The target is a RelE/StbE family toxin from a Rickettsiaceae addiction module. The site is a patch of strands and neighbouring loops, rich in arginine and lysine, and the binder is an antibody Fv.

Target sequence: MFKVIWENKARAELAELPYPLKILDKVESYLAQNPIVLGKPLKGEYKNLYRYRFGNYRIIYSVSIEKSTVTVIKIGHRANIY

Starting Fv: VH: EVQLVESGGGLVQPGGSLRLSCAASEFTFSDYDMSWVRQAPGKGLEWVSVITTDGSTYYADSVKGRFTISRDNSKNTLYLQMNSLRAEDTGVYYCARDDDYSFDYWGQGTLVTVSS VL: DIQMTQSPSSLSASVGDRVTITCQASQDVFGTLNWYQQKPGKAPKLLIFDLETLHTGVPSRFSASGSGTDFTFTISSLQPEDIATYYCHQGFGGVSTFGQGTRLEIK

Folding the sequences together gives this model.
């Protein structure tokens, strides 16, 4: 239901990963259906952000209920991925 | 409450091998990522390796190619196979439960000494 | 890799003092910042995770805060049992890394 917006930096990070389409599909087809329930709210200065774990990736995003959008800000990973 | 008990440490010559074990109890072992963290004498903490619930493995650059992390969920046991050991691998090796970016429970550690 | 720089490397304070330890990350860790206590000869113990959340059983005199790349750990009133080395830790991006530690002693 939520539309997904990829910030430029996050889109560039996605493009450099080994399986970018798998991550794209997981975010747009699964996370975006229930982004507030599936995500963990962050704290402190990040209180308007959420973190979602998918395998060894961490997706940092914000949610606008008014606009029905998920905005992906950052992709993290447990190891250095070239 | 969560218990982690490491074993298999000892004295070994450079180039040698050791296999560490970590017996886990009081939690559903297969639901958690598991890490090894080491500490050289008088030094700080250094993450070594993680194995995830789906079996993916990752290593610090300092041990990549020499160490192999594994798990046996039927025995609630984490392993670290250490090959081609070097003096700089000397330290206490801790088994840690890896819960969403933090190490919430630790074993008491097992000492590995690599010395000529 | 994200480097964690901790200061001071050691400090000495009296019982009842407010103690502050700082940690700086080489890049944003998006609030994925943890603090551990390690007493001599013992394993580390998680005190604070996800920037500011106290782990179960940790006394309320411990707190932490931070923004961007700059983080602070505080003991509001130092107790004798707080003698330890304290480590910050990030697990968000790349290799999981620790600060070099702060050794805390009581005068």
């Amino acid at each position: 239901m939520f539309k997904v917006i990829w910030e430029n930096k996050a889109r560039a990070e996605l493009a450099e990963l080994p399986y970018p389409l798998k991550i794209l599909d997981k975010v747009e087809s699964y996370l975006a259906q229930n982004p507030i329930v599936l995500g963990k709210p962050l704290k402190g200065e990040y209180k308007n952000l959420y973190r979602y774990r998918f395998g060894n990736y961490r997706i940092i995003y914000s949610v606008s209920i008014e606009k029905s959008t998920v905005t992906v800000i950052k992709i993290g990973h447990r190891a250095n991925i070239y | 409450e969560v218990q982690l008990v490491e074993s298999g440490g000892g004295l070994v010559q450079p180039g040698g091998s050791l296999r560490l074990s970590c017996a886990a109890s009081e939690f559903t072992f297969s639901d958690y990522d598991m890490s090894w963290v080491r500490q050289a004498p008088g030094k700080g903490l250094e993450w070594v390796s993680v194995i995830t619930t789906d079996g993916s493995t990752y290593y610090a650059d300092s041990v990549k190619g020499r160490f192999t992390i594994s798990r046996d969920n039927s025995k609630n046991t984490l392993y670290l196979q250490m090959n081609s050991l070097r003096a700089e691998d000397t330290g206490v090796y801790y088994c840690a439960r890896d819960d969403d970016y933090s190490f919430d429970y630790w074993g008491q550690g097992t000492l590995v000494t690599v010395s000529s | 890799d994200i480097q964690m720089t901790q200061s001071p490397s050691s400090l000495s304070a009296s019982v009842g003092d407010r103690v502050t330890i700082t940690c700086q990350a080489s890049q944003d860790v998006f609030g994925t910042l943890n603090w551990y206590q390690q007493k001599p000869g013992k394993a580390p113990k998680l005190l604070i995770f996800d920037l500011e959340t106290l782990h179960t059983g940790v006394p309320s005199r411990f707190s932490a805060s931070g923004s961007g790349t700059d983080f602070t750990f505080t003991i509001s009133s130092l107790q004798p049992e707080d003698i330890a080395t304290y480590y910050c830790h990030q697990g968000f991006g790349g290799v999981s890394t620790f600060g070099q530690g702060t050794r805390l002693e009581i005068k």

Numbering runs sequentially along each chain, without an antibody scheme. Binder residues are marked heavy or light, and unmarked residues belong to the target. All structures and binding effects here are computed, not measured.

In the starting model, heavy D33 and heavy D98 form salt bridges with R78, while heavy D100 and light D50 pair with K40 and R51. Light F30 and light F92 rest against I60 and K74, and light G94 makes a backbone hydrogen bond with H77. This design is the current lead, and each candidate is built on whichever design leads at the time.

Introducing heavy T52N, light D28Y and light T53Q sharply decreases predicted affinity. Beforehand, light D28 hydrogen-bonds to Y46 and light T53 to K43, while heavy T52 only grazes the target. Disturbing those bonds may be the cost, but the candidate cannot be placed reliably enough to tell.

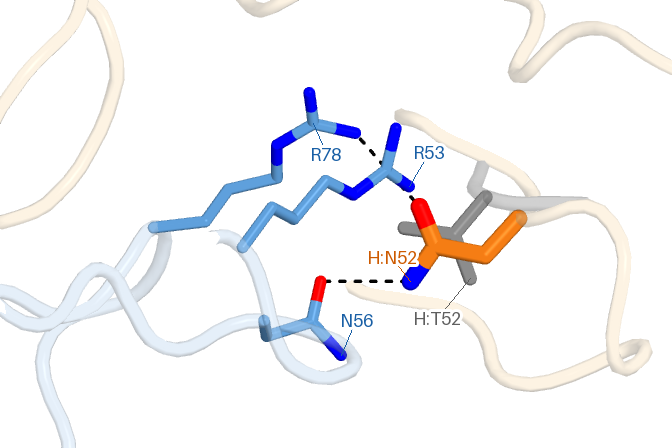
Heavy T52N near R53, N56 and R78, with the old side chain gray, the new one orange and target residues blue. Only one of the repeated predictions is pictured each time, with dashes for its possible hydrogen bonds; only those that persist from model to model count as bonds in the text.

The variant with heavy Y101E, light D28E and light V95P should bind more tightly than the current lead. Heavy Y101 simply lies against R58, whereas the glutamate keeps that contact and forms salt bridges with R51, R53 and R58. Light E28 retains the bond to Y46 despite approaching the like-charged E45, and light P95 settles against N80. An acid among arginines is a plausible source of the gain, though it is not tested alone. All three substitutions carry forward.

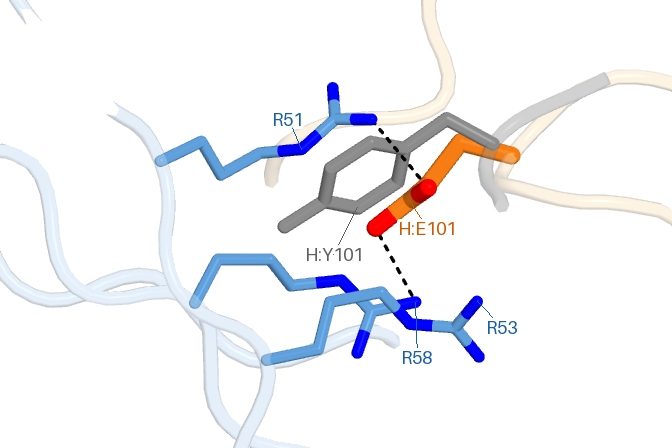
Heavy Y101E with R51, R53 and R58.

With heavy V50I, heavy D98Y and light T32E, the Fv is predicted to engage the target less strongly than the current lead. Light E32 turns a hydrogen bond to R51 into a salt bridge, and heavy I50 still touches R78. Heavy Y98, however, gives up the R78 salt bridge, and its new hydrogen bond to R58 may be poor compensation.

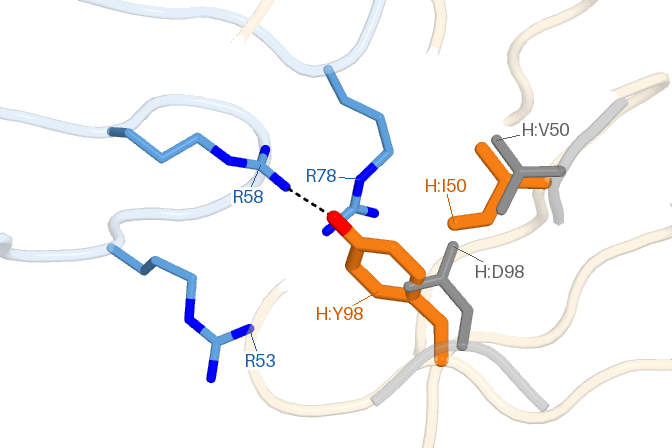
Heavy D98Y and heavy V50I with R53, R58 and R78.

Heavy E101Q, light D50Y and light P95N: a much worse predicted binder. No dependable complex emerges. The substitutions neutralize acids paired with the arginine cluster and K40, so lost charge complementarity is a reasonable suspect.

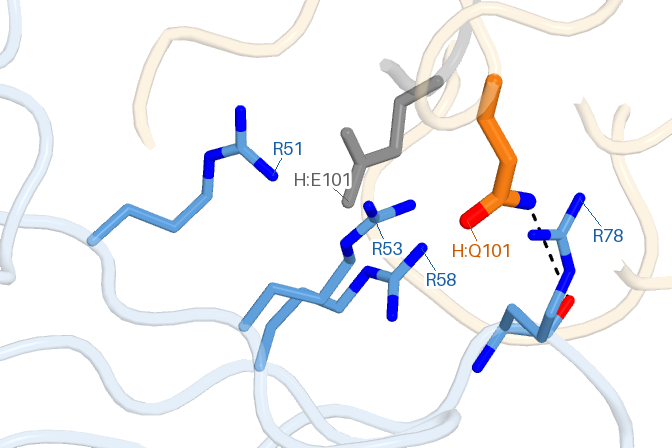
Heavy E101Q with R51, R53, R58 and R78.

Introducing heavy Y58T and light T32F leaves predicted affinity about unchanged. The smaller heavy T58 keeps the hydrogen bond to N56 and contact with A79 but loses packing against H77 and R78. Light F32 trades a hydrogen bond to R51 for packing against R51 and I60. These effects may cancel, and the current lead stays.

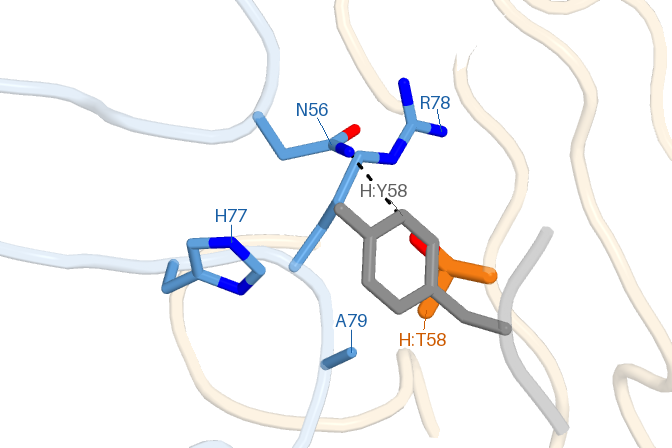
Heavy Y58T with N56, H77, R78 and A79.

The candidate carrying heavy D33I, light F30V and light G94R should bind far less tightly than the current lead. It removes an acid from R78, shrinks the side chain covering Y46, I60 and K74, and replaces the glycine bonded to H77 with a bulky cation. Any of these could hurt, and there is no trustworthy structure to separate them.

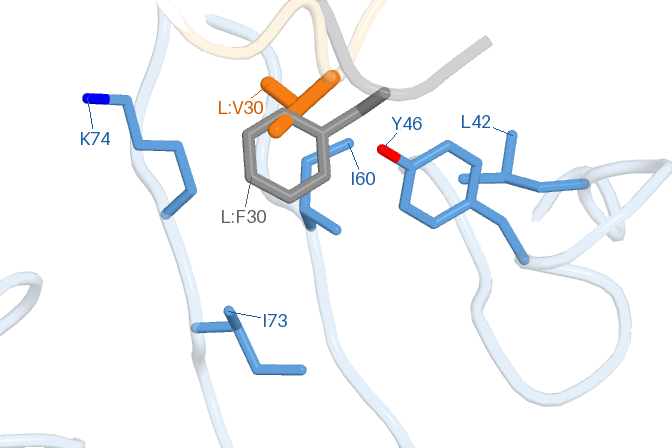
Light F30V laid onto the earlier design's pose, with Y46, I60 and K74.

Heavy Y58S, heavy E101I and light G94D together are expected to engage the target much more weakly than the current lead. The binding geometry is uncertain, but isoleucine cannot keep the salt bridges of heavy E101, and serine offers little of the tyrosine's packing surface. Adding an acid at light 94 does not rescue the combination.

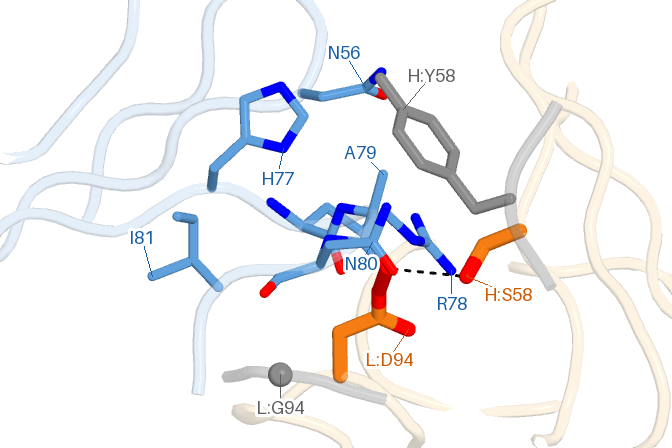
Heavy Y58S and light G94D with N56, H77, R78 and A79.

Heavy D33E, heavy E101R and light F92Q: a far poorer binder by prediction, with no convincing placement. Arginine at heavy 101 would probably repel the arginines that the glutamate attracts. The longer acid near R78 and the loss of the ring against I60 may also contribute.

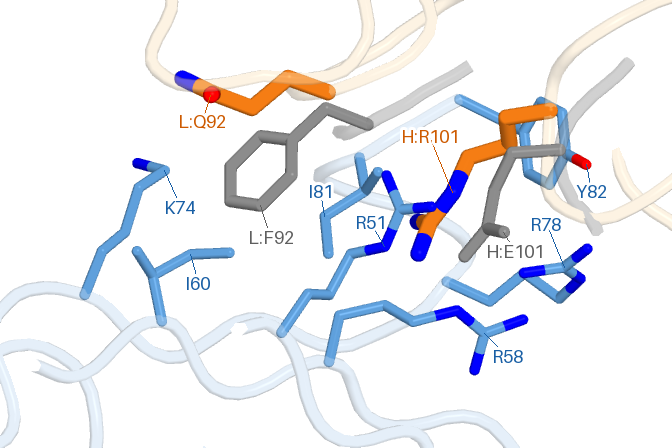
Heavy E101R and light F92Q with R51, R58, I60 and K74.

Introducing light E52N and light F92L increases predicted affinity. Light N52 largely withdraws from K43, and light L92 keeps the phenylalanine's contacts with I60 and K74 while releasing R58 and G76. Those losses do not explain a gain, but the loops may seat better, since light F30 now reaches I73 and the light G68 backbone bonds to Y46. Both substitutions join the current lead.

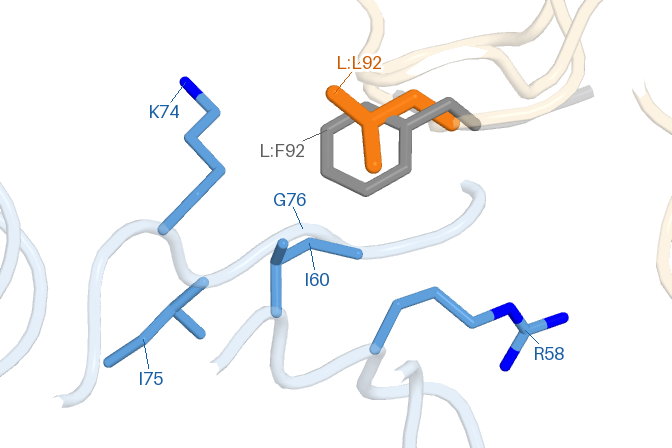
Light F92L with R58, I60, K74 and G76.

The heavy V50F, heavy D100R and light G94V variant should bind much less tightly than the current lead. Heavy D100 pairs with R51 and R58 in the lead, so reversing its charge probably creates repulsion. Extra bulk beside R78 and H77 could add to the trouble, though the modelled complex is too uncertain to show it.

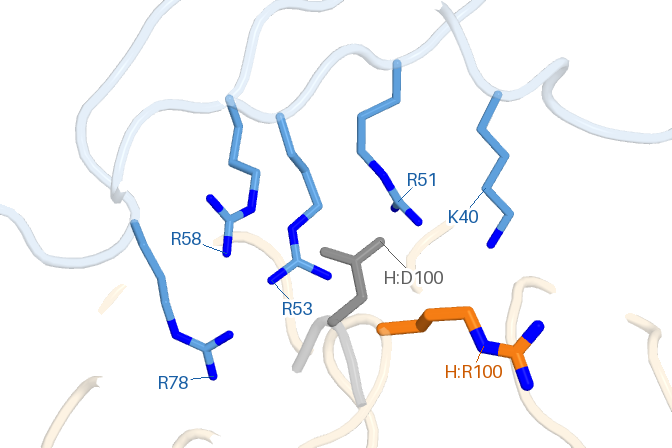
Heavy D100R with K40, R51, R53 and R58.

With light F30Y, light T53E and light P95V, predicted engagement is far weaker than for the current lead. Light F30 sits against Y46, I60, I73 and K74, where a hydroxyl might be costly to bury. Light T53 hydrogen-bonds to K43, which might seem to welcome an acid, and light P95 makes little contact. Without a reliable pose, the cause stays open.

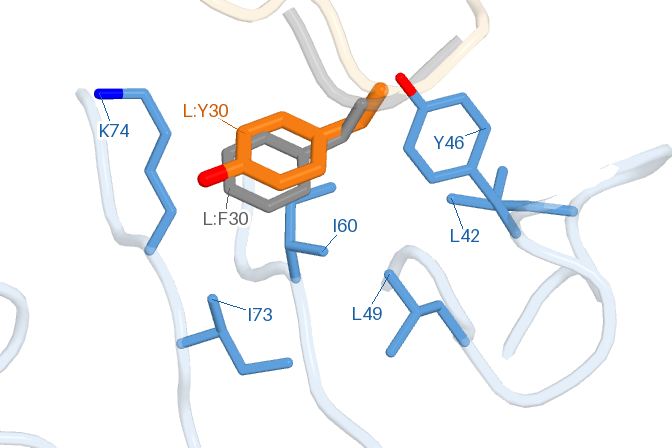
Light F30Y with Y46, I60, I73 and K74.

Heavy D100L, light F30L and light L92F: a much worse computed binder. It finds no well-defined position on the target. Leucine cannot replace the salt bridges from heavy D100 to R51 and R58, and swapping the light-chain ring and leucine may spoil the fit around I60 and K74.

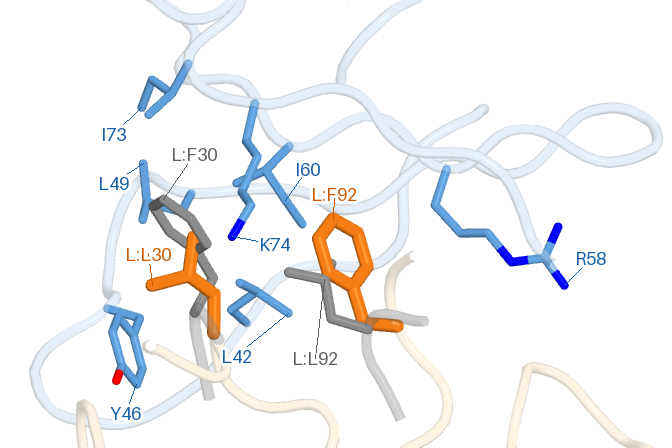
Light F30L and light L92F with Y46, R58, I60 and K74.

Introducing heavy V50W, heavy D98L and light L92F lowers predicted affinity. Heavy W50 maintains contact with R78, but heavy L98 loses the salt bridge and scarcely reaches it. Light F92 regains G76, while the contacts from light F30 to I73 and light D50 to R51 disappear. The result again suggests that R78 prefers an acid at heavy 98, without isolating it.

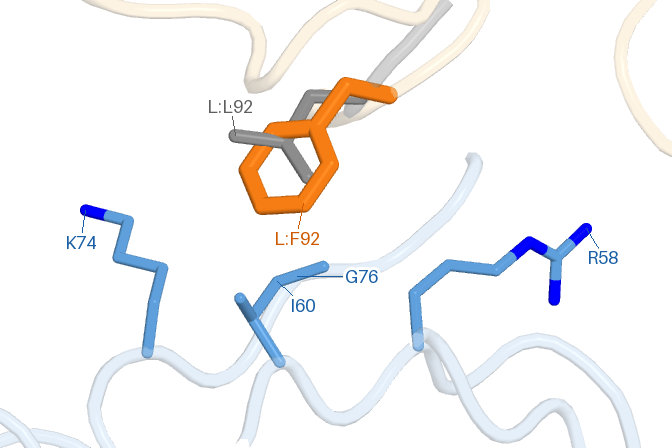
Light L92F with R58, I60, K74 and G76.

The variant with heavy Y58T, light T32F and light G91A should bind far more tightly than the current lead. Light T32 only brushes R51, whereas the phenylalanine spreads across L42, R51, R58 and I60. Light 91, previously without a steady contact, now makes a backbone hydrogen bond to R58. Heavy T58 lies against N56, H77 and A79, and heavy W47 gains contact with A79.

The first two substitutions were neutral together earlier, which points toward light G91A. However, light N52 and light L92 are also new since then, so the benefit may depend on the combination. This candidate becomes the current lead.

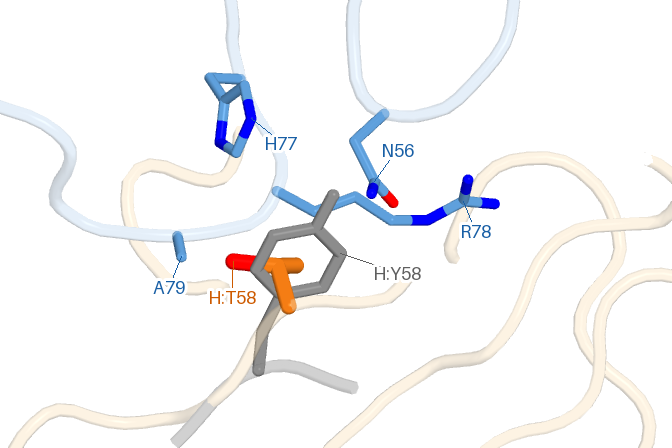
Heavy Y58T with N56, H77, R78 and A79.

With heavy D33G and light L51V, the Fv is expected to engage the target far less strongly than the current lead. Light V51 keeps contact with K43 and adds G44, but glycine at heavy 33 loses both the salt bridge and the packing with R78. The Fv shifts and heavy V50 also leaves R78, suggesting that the aspartate helps anchor it.

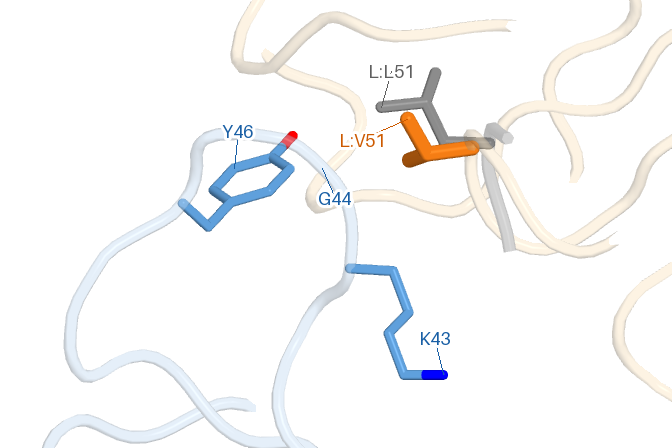
Light L51V with K43, G44 and Y46.

Heavy V50I and heavy D100L: a much weaker predicted binder. Heavy I50 touches R78 as the valine does. Heavy L100 merely skims K40, abandoning the aspartate's salt bridges to R51, R53 and R58, which is the likelier cause.

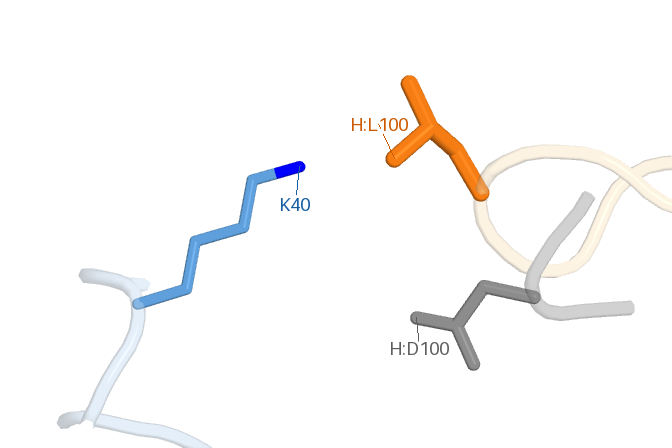
Heavy D100L near K40, with the old binder laid onto the new pose.

Introducing light E28M, light F30W and light N52Q decreases predicted affinity. Light M28 loses the hydrogen bond and most contact with Y46, while light Q52 stays peripheral. Light W30 reaches further, to L49 and I73, but packing against K43, G55 and R78 is lost elsewhere. The missing bond or the larger ring could be responsible.

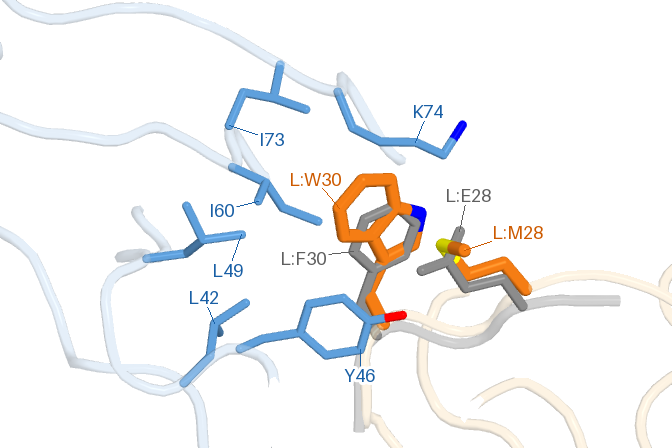
Light F30W and light E28M with Y46, L49, I60 and I73.

The best design therefore carries heavy Y58T and Y101E, plus light D28E, T32F, E52N, G91A, F92L and V95P. It is predicted to bind far better than the start, with a confidently modelled interface.

Final Fv: VH: EVQLVESGGGLVQPGGSLRLSCAASEFTFSDYDMSWVRQAPGKGLEWVSVITTDGSTTYADSVKGRFTISRDNSKNTLYLQMNSLRAEDTGVYYCARDDDESFDYWGQGTLVTVSS VL: DIQMTQSPSSLSASVGDRVTITCQASQEVFGFLNWYQQKPGKAPKLLIFDLNTLHTGVPSRFSASGSGTDFTFTISSLQPEDIATYYCHQALGGPSTFGQGTRLEIK

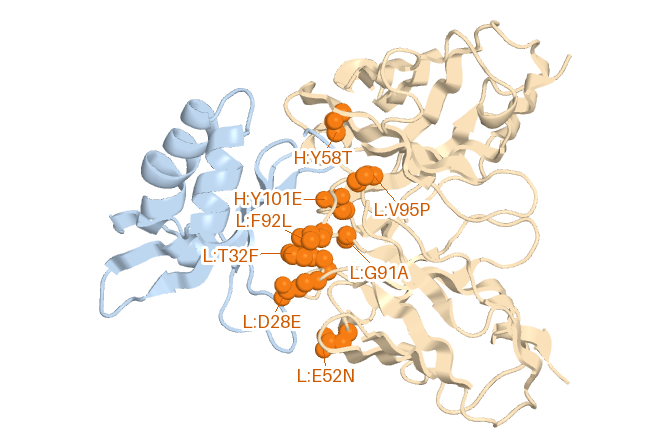
The final complex, with the target pale blue, the binder pale orange and side chains changed from the start as orange spheres.

For this target, the predictions favor well-placed acids: heavy D33 and heavy D98 at R78, heavy D100 and heavy E101 in the R51, R53 and R58 cluster, and light D50 at K40 and R51. Beside them, they favor fitted hydrophobic side chains, with light F30, light F32 and light L92 covering the surface around L42, Y46, I60 and K74. Small residues suit light 91 and light 94, whose backbones bond to R58 and H77, and light 28 appears to want a hydrogen-bonding partner for Y46.

The main thing to avoid is neutralizing or reversing those central acids, since every candidate that does so is predicted to bind worse. Replacing light F30 or light G94 also consistently accompanies losses. Because the substitutions come in groups, the overall pattern is firmer than the verdict on any single position.